Side-chain changes in a minibinder for a Knr4/Smi1-like protein

The starting design was a 76-residue minibinder that laid two helices against a Knr4/Smi1-like domain-containing protein from Bacillales.

Target sequence, possibly one domain of the protein: MDFTKLNIHEKNDNAEELEILEVEKEMGGKLPALYKMILRRMNGFLLDEGVSLYGTEDICERNSTWEVSIYAQGYIAIGDDSGGTVLLMVFEENATTVIGVDAGDMDPLNGVTIAFDIAEWIEKGCQMTY

Starting binder sequence: SVKEVKRLQRRLRFYANRIKFFKGKLAEDPNNKHAQRMYSIHTEKFAITFEELKAEIIKVGLEGELPKAQAIKDTI

Computed backbone of the complex, before any changes:
């Protein structure tokens, strides 16, 4: 996986397997495999443009604070744009698609597809579709 | 630890930004229930995190960071 197109403002070192397993235990489900692949290379980041991917230190707290289980049941928030968009994936191991939803309502049915594959989205520089 | 101070600062900035975002949503529609809830939960978590950050700053001897934390609070 190639990260060279990202304008990284902040990043964390790669996630350990135990950190990932603790997230899955706390959240009661398997994280998307492609999201875990990203975490093993870079455990969350913030780009200069404001796009953020949550790491293992933050994702449980972010999902709790956003109340994703209430407003976007069956989804997990994996990032946001530091503005009005929250980035969701279906909370299943085989999920690949990144969906952007309005932070003001969190409804996946009103969301837009940001990328069909999160790994490709990363490699293309985390470009947003507004 | 310095690492813990940085983590708490990251969270404090996140909560502050969201408080301001949802304050704007409530200015547009004061009856927006989602925005009311999000404003409330982020405000509560900000207050807790602010106290934790001040305590950690003092514990590790980074008192010069206290005015920066207060400046973030003054924006909300």
């Amino acid at each position: 996986m190639d990260f060279t197109k990202l304008n990284i403002h902040e990043k964390n070192d790669n996630a350990e397997e135990l950190e990932i397993l603790e997230v899955e235990k706390e959240m009661g489900g398997k994280l998307p495999a492609l999201y875990k692949m990203i975490l093993r290379r870079m455990n969350g980041f913030l780009l200069d443009e404001g796009v953020s991917l949550y790491g293992t230190e933050d994702i449980c707290e972010r999902n709790s604070t956003w109340e994703v289980s209430i407003y976007a049941q069956g989804y997990i928030a994996i990032g946001d744009d530091s503005g009005g968009t929250v980035l969701l994936m279906v909370f299943e191991e085989n999920a690949t698609t990144v969906i952007g939803v309005d932070a003001g309502d969190m409804d996946p049915l009103n969301g837009v597809t940001i990328a069909f594959d999160i790994a490709e989205w990363i490699e293309k520089g985390c470009q947003m579709t507004y | 630890s310095v690492k813990e101070v940085k983590r708490l600062q990251r969270r404090l900035r996140f909560y502050a930004n969201r408080i301001k975002f949802f304050k704007g949503k409530l200015a547009e529609d004061p009856n927006n229930k989602h925005a009311q809830r999000m404003y409330s939960i982020h405000t509560e978590k900000f207050a807790i995190t602010f106290e934790e950050l001040k305590a950690e700053i003092i514990k590790v001897g980074l008192e010069g960071e206290l005015p920066k934390a207060q400046a973030i609070k003054d924006t909300i």

On the binder's first helix, Arg10, Arg11 and Tyr15 faced an acidic patch formed by target Glu57, Asp58 and Glu61. Farther along, binder Phe14, Arg18 and Phe22 gathered around target Trp66, and binder Phe21 covered target Gly84 and Ala103. The second helix set His34 against the target loop around Gly104, and Arg37, Met38, Ile41, His42 and Lys45 along target Thr65 to Glu67. All structures and outcomes described here were computed rather than measured. Each step was made from, and compared with, the best design so far, called the working design.

With K3R and H42L, the binder was expected to bind far less tightly. Binder Lys3 had only grazed target Glu57, whereas arginine formed salt bridges with it and target Glu19. Binder His42 had rested on target Thr65 and Trp66, but leucine hardly reached Thr65. Binder Arg11 also lost its bonds to target Glu57 and Asp58, although neither mutation could be singled out as the cause.

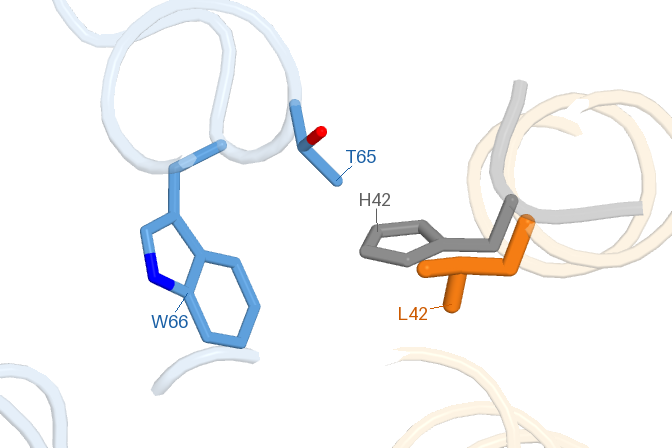
H42L beside target Thr65 and Trp66, with the old side chain in gray, the new one in orange and target residues in blue. The close-ups each come from a single predicted structure, whose polar contacts are dashed; the description keeps to bonds found in a majority of the models.

R13V and H34N produced much looser predicted binding than the working design. Valine gave up only a faint contact with target Glu10. Binder His34 had lain against target Tyr71 and Gly104 to Met106 and bonded to the Ala103 backbone, while asparagine made just a hydrogen bond to the Gly104 backbone. A small amide may have been a poor substitute for the ring's surface.

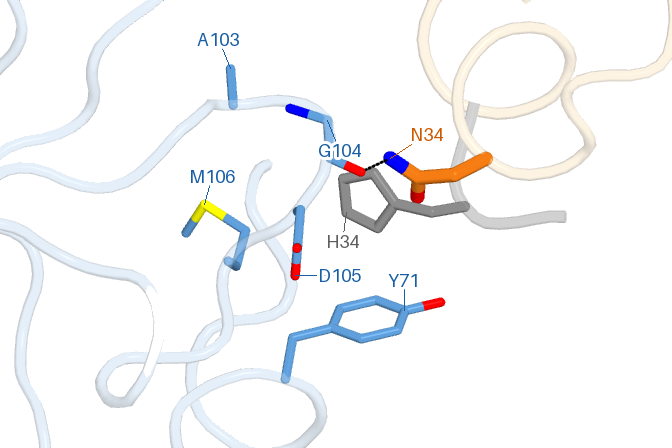
H34N with target Tyr71 and Ala103 to Met106.

In the prediction, the R10F and Y15S variant fell far short of the working design. Binder Arg10 had paired with target Glu57 and Asp58, and binder Tyr15 had hydrogen-bonded to target Glu61. The variant could not be placed reliably, but phenylalanine lacks the charge, and serine the reach, that appeared to suit this acidic patch.

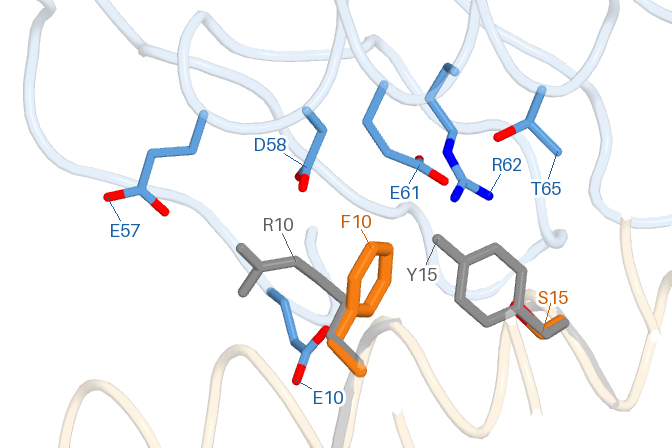
R10F and Y15S laid onto the earlier pose, near target Glu57, Asp58 and Glu61.

With R11E and F21P, binding was predicted to weaken. Binder Arg11 had formed a salt bridge with target Asp58, so glutamate presumably turned attraction into repulsion. Proline touched target Gly83 in place of the phenylalanine's contacts with Gly84 and Ala103, and may also have strained the binder's helix.

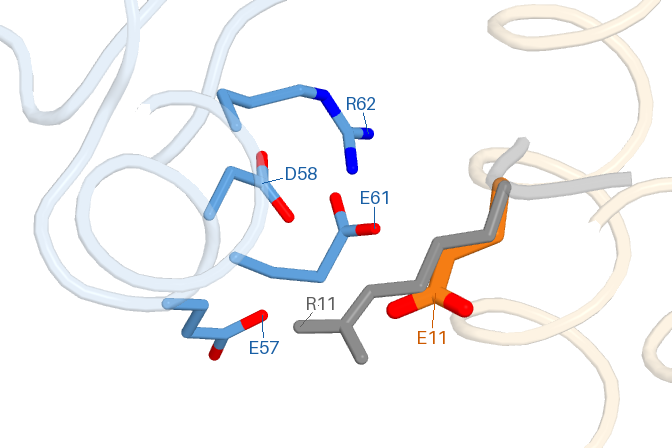
R11E among target Glu57, Asp58, Glu61 and Arg62.

R37Y and M38L gave much looser computed binding. Tyrosine replaced the arginine's salt bridge to target Glu67 with a hydrogen bond. Binder Met38 had lain across target Trp66 and Glu67, whereas the branched leucine only brushed Thr65 and Ala103. Both the lost charge and the poorer fit may have contributed.

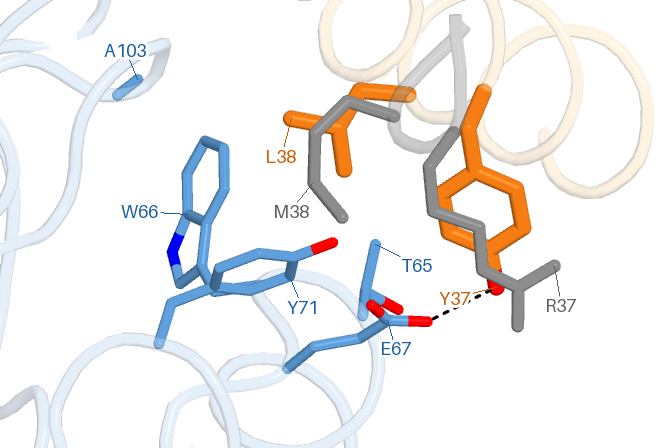
R37Y and M38L near target Thr65, Trp66, Glu67 and Ala103.

The R18K and I41F variant greatly underperformed the working design in modelled binding. Binder Arg18 had touched target Trp66 and Ser82, and binder Ile41 target Thr65 and Glu67. Lysine kept the charge and phenylalanine added bulk, but without a dependable model of the complex the decline remained unexplained.

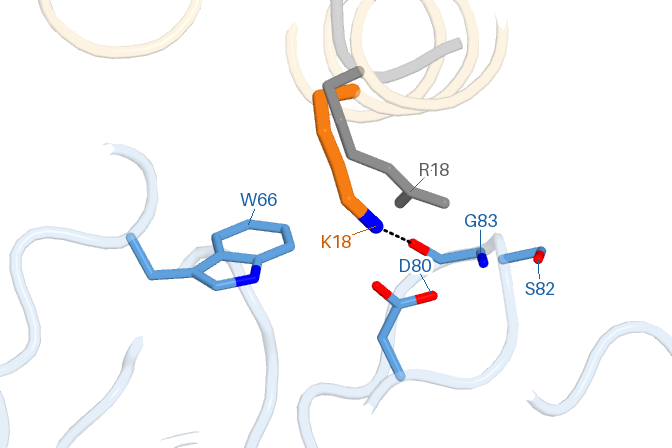
R18K with target Trp66, Asp80, Ser82 and Gly83.

With F14W and M38I, the binder was expected to hold the target much less tightly. Binder Phe14 had contacted target Arg62 and Trp66, but the larger tryptophan met only Arg62. Isoleucine retained the methionine's contact with target Trp66 and lost that with Glu67. Both replacements were hydrophobic, which suggested that shape mattered here too.

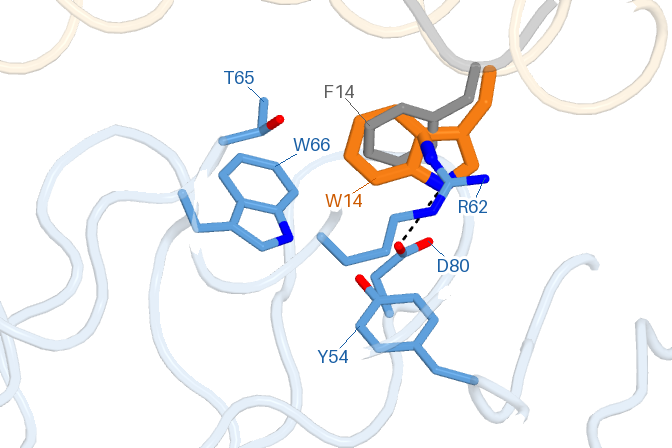
F14W near target Tyr54, Arg62 and Trp66.

F14T and F21E loosened predicted binding greatly, and no trustworthy pose emerged. The mutations removed the binder's aromatic rings from target Arg62 and Trp66 and from target Gly84 and Ala103. A small threonine and a charged glutamate were probably ill suited to covering those surfaces.

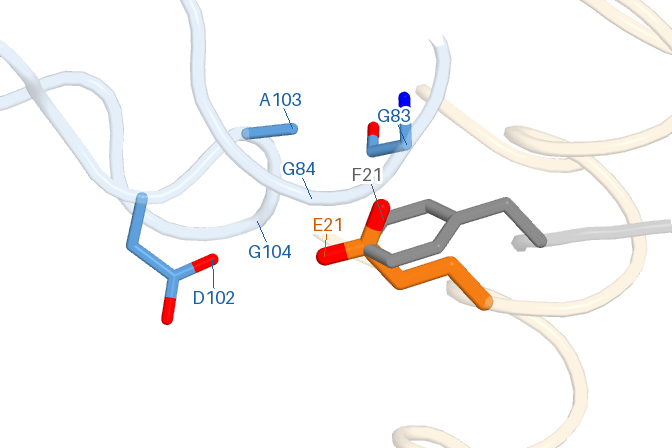
F21E near target Gly84, Asp102 and Ala103.

The R10H and H34W variant's computed binding lagged far behind that of the working design. Histidine, short and mostly neutral, was unlikely to preserve the arginine's salt bridges to target Glu57 and Asp58, and tryptophan may have crowded the site between target Tyr71 and the Gly104 loop. The variant's placement was too uncertain to check either idea.

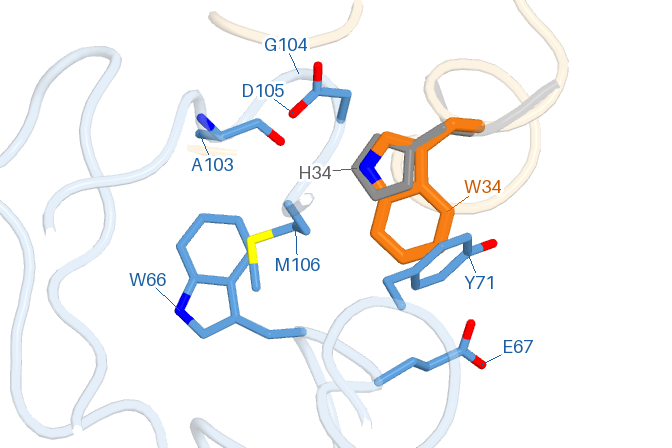
H34W laid onto the earlier pose, beside target Tyr71 and Ala103 to Met106.

With F14Q and M38Y, much weaker binding was predicted, and the binder found no well-defined position. Binder Phe14 and Met38 had both leaned on target Trp66. Replacing the first with a polar amide and the second with a bulky ring plausibly disrupted that packing.

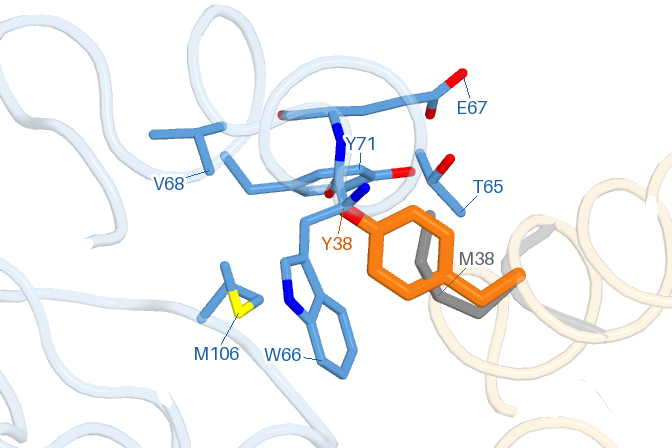
M38Y superimposed on the earlier pose, near target Trp66, Glu67 and Tyr71.

F21L and M38L produced far looser modelled binding. Binder Leu21 kept target Gly84 but lost Ala103, and binder Leu38 kept target Trp66 but lost Glu67. As in the earlier variants with a branched residue at position 38, the methionine's reach may have been missed, though its share of the effect was not isolated.

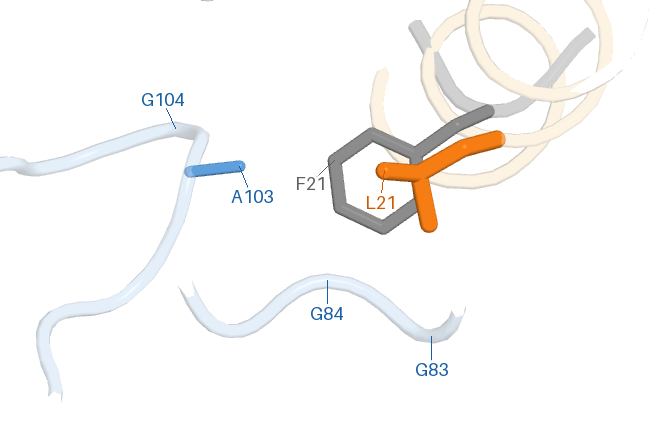
F21L with target Gly83, Gly84, Ala103 and Gly104.

The Y15W and F21L variant was predicted to bind far more weakly than the working design. Tryptophan lacks the hydroxyl of binder Tyr15, which had hydrogen-bonded to target Glu61, and leucine offered less surface to target Gly84 and Ala103. No reliable structure was available to show which change mattered.

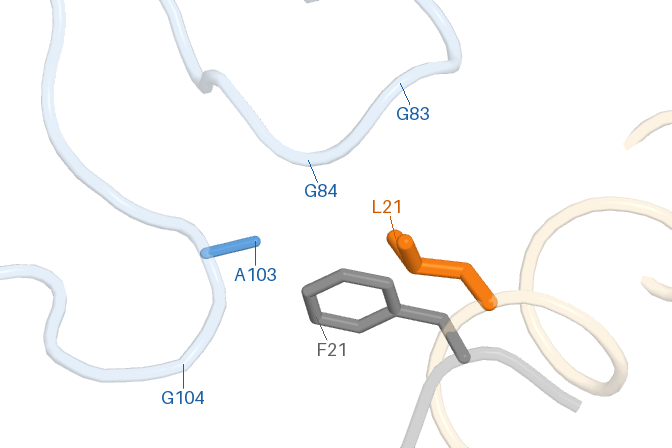
F21L beside the target loops containing Gly84 and Ala103.

With R37L and I41M, the binder was expected to bind much less tightly, and its position was unresolved. Leucine could not reproduce the salt bridge from binder Arg37 to target Glu67, a likely cost. How methionine compared with isoleucine against target Thr65 and Glu67 was unclear.

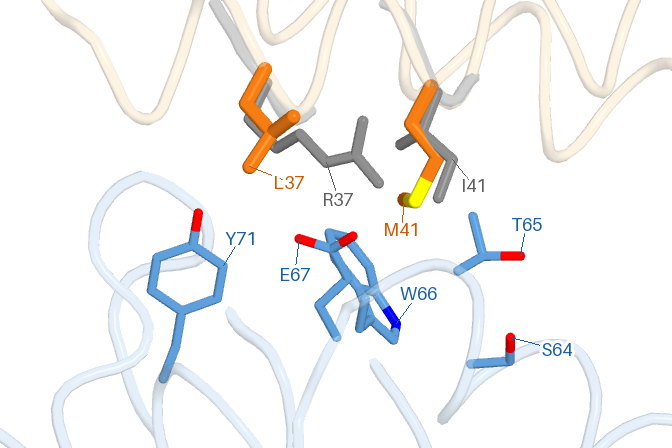
R37L and I41M laid onto the earlier pose, near target Thr65, Trp66 and Glu67.

K3R and R18D produced far tighter predicted binding, and both were carried into a new working design. Binder Arg3 again bridged target Glu19 and Glu57. Where binder Arg18 had simply rested on target Trp66 and Ser82, aspartate kept the Trp66 contact and formed a salt bridge with target Arg62. Binder Phe14 also gained target Tyr54, while binder Ile41 lost its contacts. An acid probably suited the neighborhood of target Arg62 better than another positive charge did, although neither mutation was tested alone.

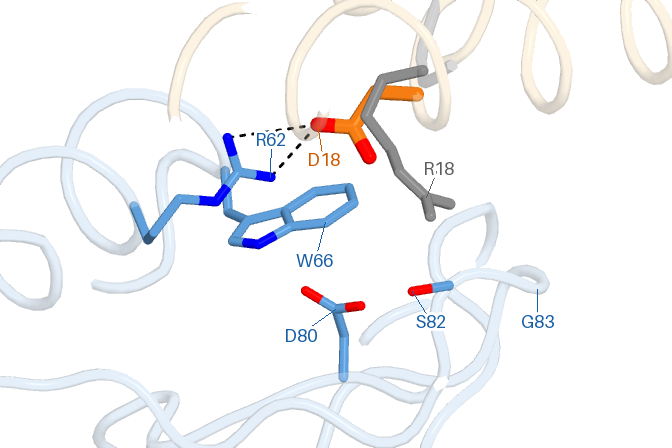
R18D near target Arg62, Trp66 and Ser82.

The R11H and H42A variant outperformed this new working design in predicted binding and replaced it. Binder His11 preserved the arginine's hydrogen bond to the target Glu57 backbone and its contact with Glu61, while exchanging the Asp58 salt bridge for a hydrogen bond. Alanine gave up the contacts of binder His42 with target Thr65 and Trp66, and binder Asp18 now hydrogen-bonded to Trp66 instead of resting against it. The smaller residue at position 42 may have allowed that adjustment, but the gain belonged to the pair.

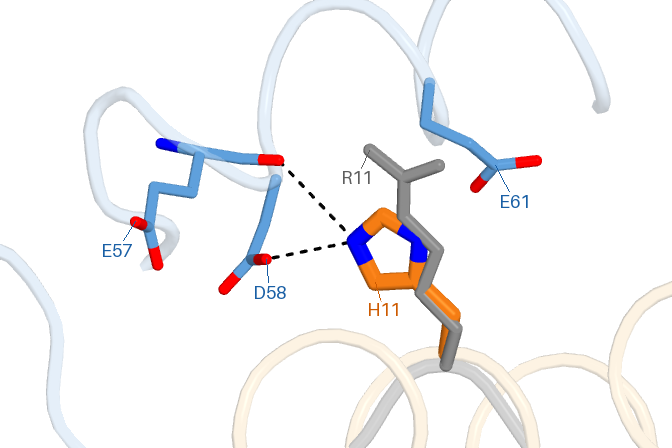
R11H with target Glu57, Asp58 and Glu61.

With R13I and F21L, the binder was expected to bind about as tightly, and the working design was retained. Isoleucine removed a salt bridge that binder Arg13 now made to target Glu10. Leucine kept target Gly84 but lost Ala103 and Gly104. The contacts did not explain this tolerance, which cautioned against blaming F21L alone for the earlier declines.

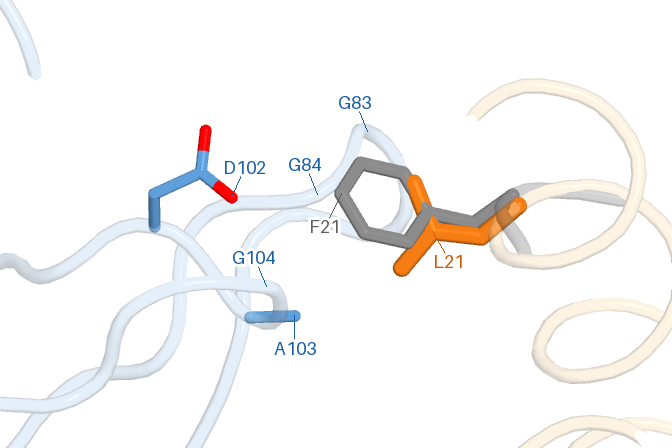
F21L near target Gly84 and Asp102 to Gly104.

R10K and K45L gave looser computed binding than the working design. Binder Lys10 kept the arginine's salt bridges to target Glu57 and Asp58. Binder Lys45 had bridged target Glu61 and hydrogen-bonded to Thr65, whereas leucine merely touched Thr65. Losing these polar bonds may have mattered, as may the accompanying loss of bonds from binder His11 and Arg13 to target Glu57 and Glu10, respectively.

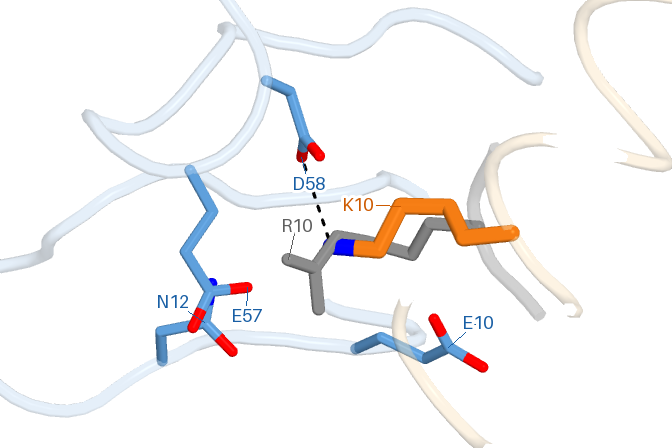
R10K with target Glu10, Asn12, Glu57 and Asp58.

The R7Y and F14L variant's modelled binding fell far below that of the working design. Binder Arg7 had lain against target Glu57, which tyrosine scarcely reached. Binder Phe14 had spanned target Tyr54, Asp58 and Arg62, but leucine met only Arg62. Every replacement of this phenylalanine had accompanied a large predicted loss, suggesting a close fit, although each came with a second mutation.

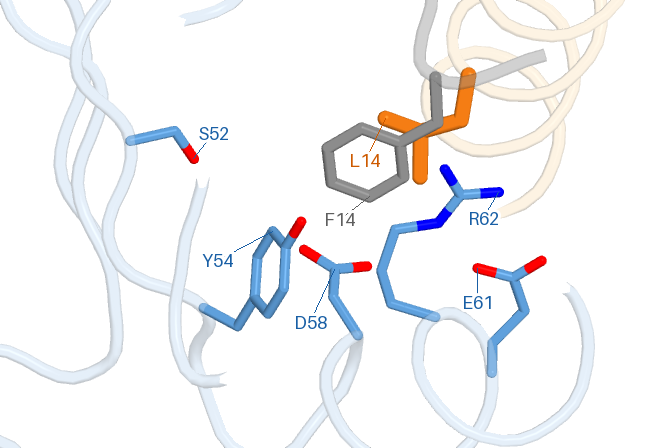
F14L near target Tyr54, Asp58 and Arg62.

With D18Q and M38K, binding was expected to be much weaker, and the complex could not be modelled with confidence. Glutamine removed the charge that had paired binder Asp18 with target Arg62. Lysine introduced a charge where binder Met38 had covered target Trp66 and Glu67, perhaps at the expense of nonpolar packing.

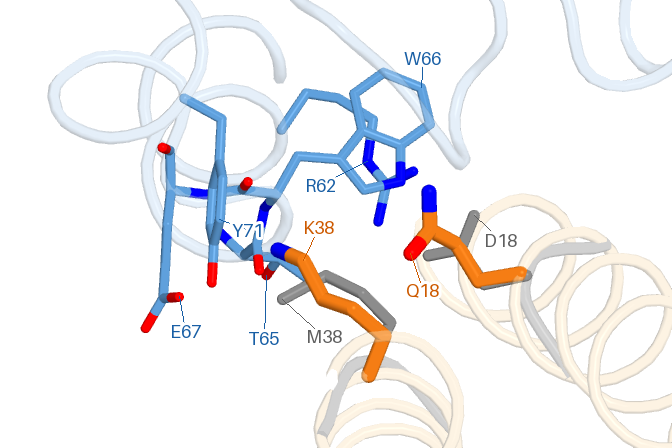
D18Q and M38K laid onto the earlier pose, near target Arg62, Trp66 and Glu67.

The best design overall carried K3R, R11H, R18D and H42A. Its interface was modelled with confidence, and it was predicted to bind far more tightly than the starting design.

Final binder sequence: SVREVKRLQRHLRFYANDIKFFKGKLAEDPNNKHAQRMYSIATEKFAITFEELKAEIIKVGLEGELPKAQAIKDTI

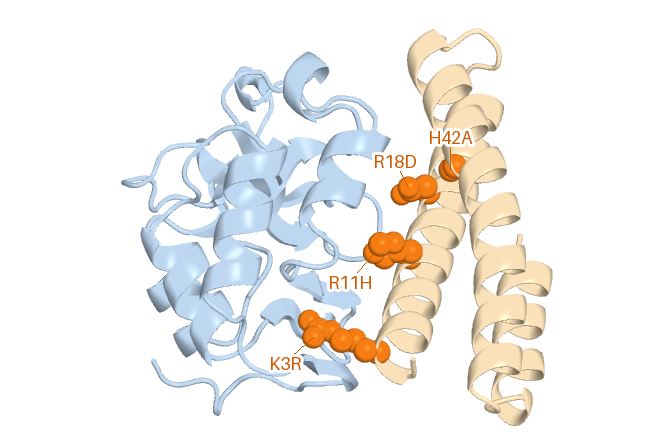
The whole final complex, with the target in pale blue, the binder in pale orange and side chains that differ from the start as orange spheres.

Because mutations came in pairs, the preferences of individual positions remained inferences. Against the target's acidic residues, the predictions favored positive charges and hydrogen-bond donors: binder Arg3 and Arg10 toward target Glu19, Glu57 and Asp58, binder His11 and Tyr15 toward target Asp58 and Glu61, and binder Lys45 and Arg37 toward target Glu61 and Glu67. Beside target Arg62 the favored charge reversed, with binder Asp18 engaging both that arginine and Trp66.

For packing, the predictions favored binder Phe14 against target Tyr54 and Arg62, the flexible, unbranched binder Met38 across target Trp66 and Glu67, and binder His34 between target Tyr71 and Gly104. A hydrophobic residue suited binder position 21, where leucine was tolerated in one setting, while positions 13, 41 and 42 appeared not to need target contacts. The predictions argued against an acid at binder position 11, proline or glutamate at 21, loss of positive charge at 10, 37 or 45, and changes of size or shape at 14, 15, 34 and 38.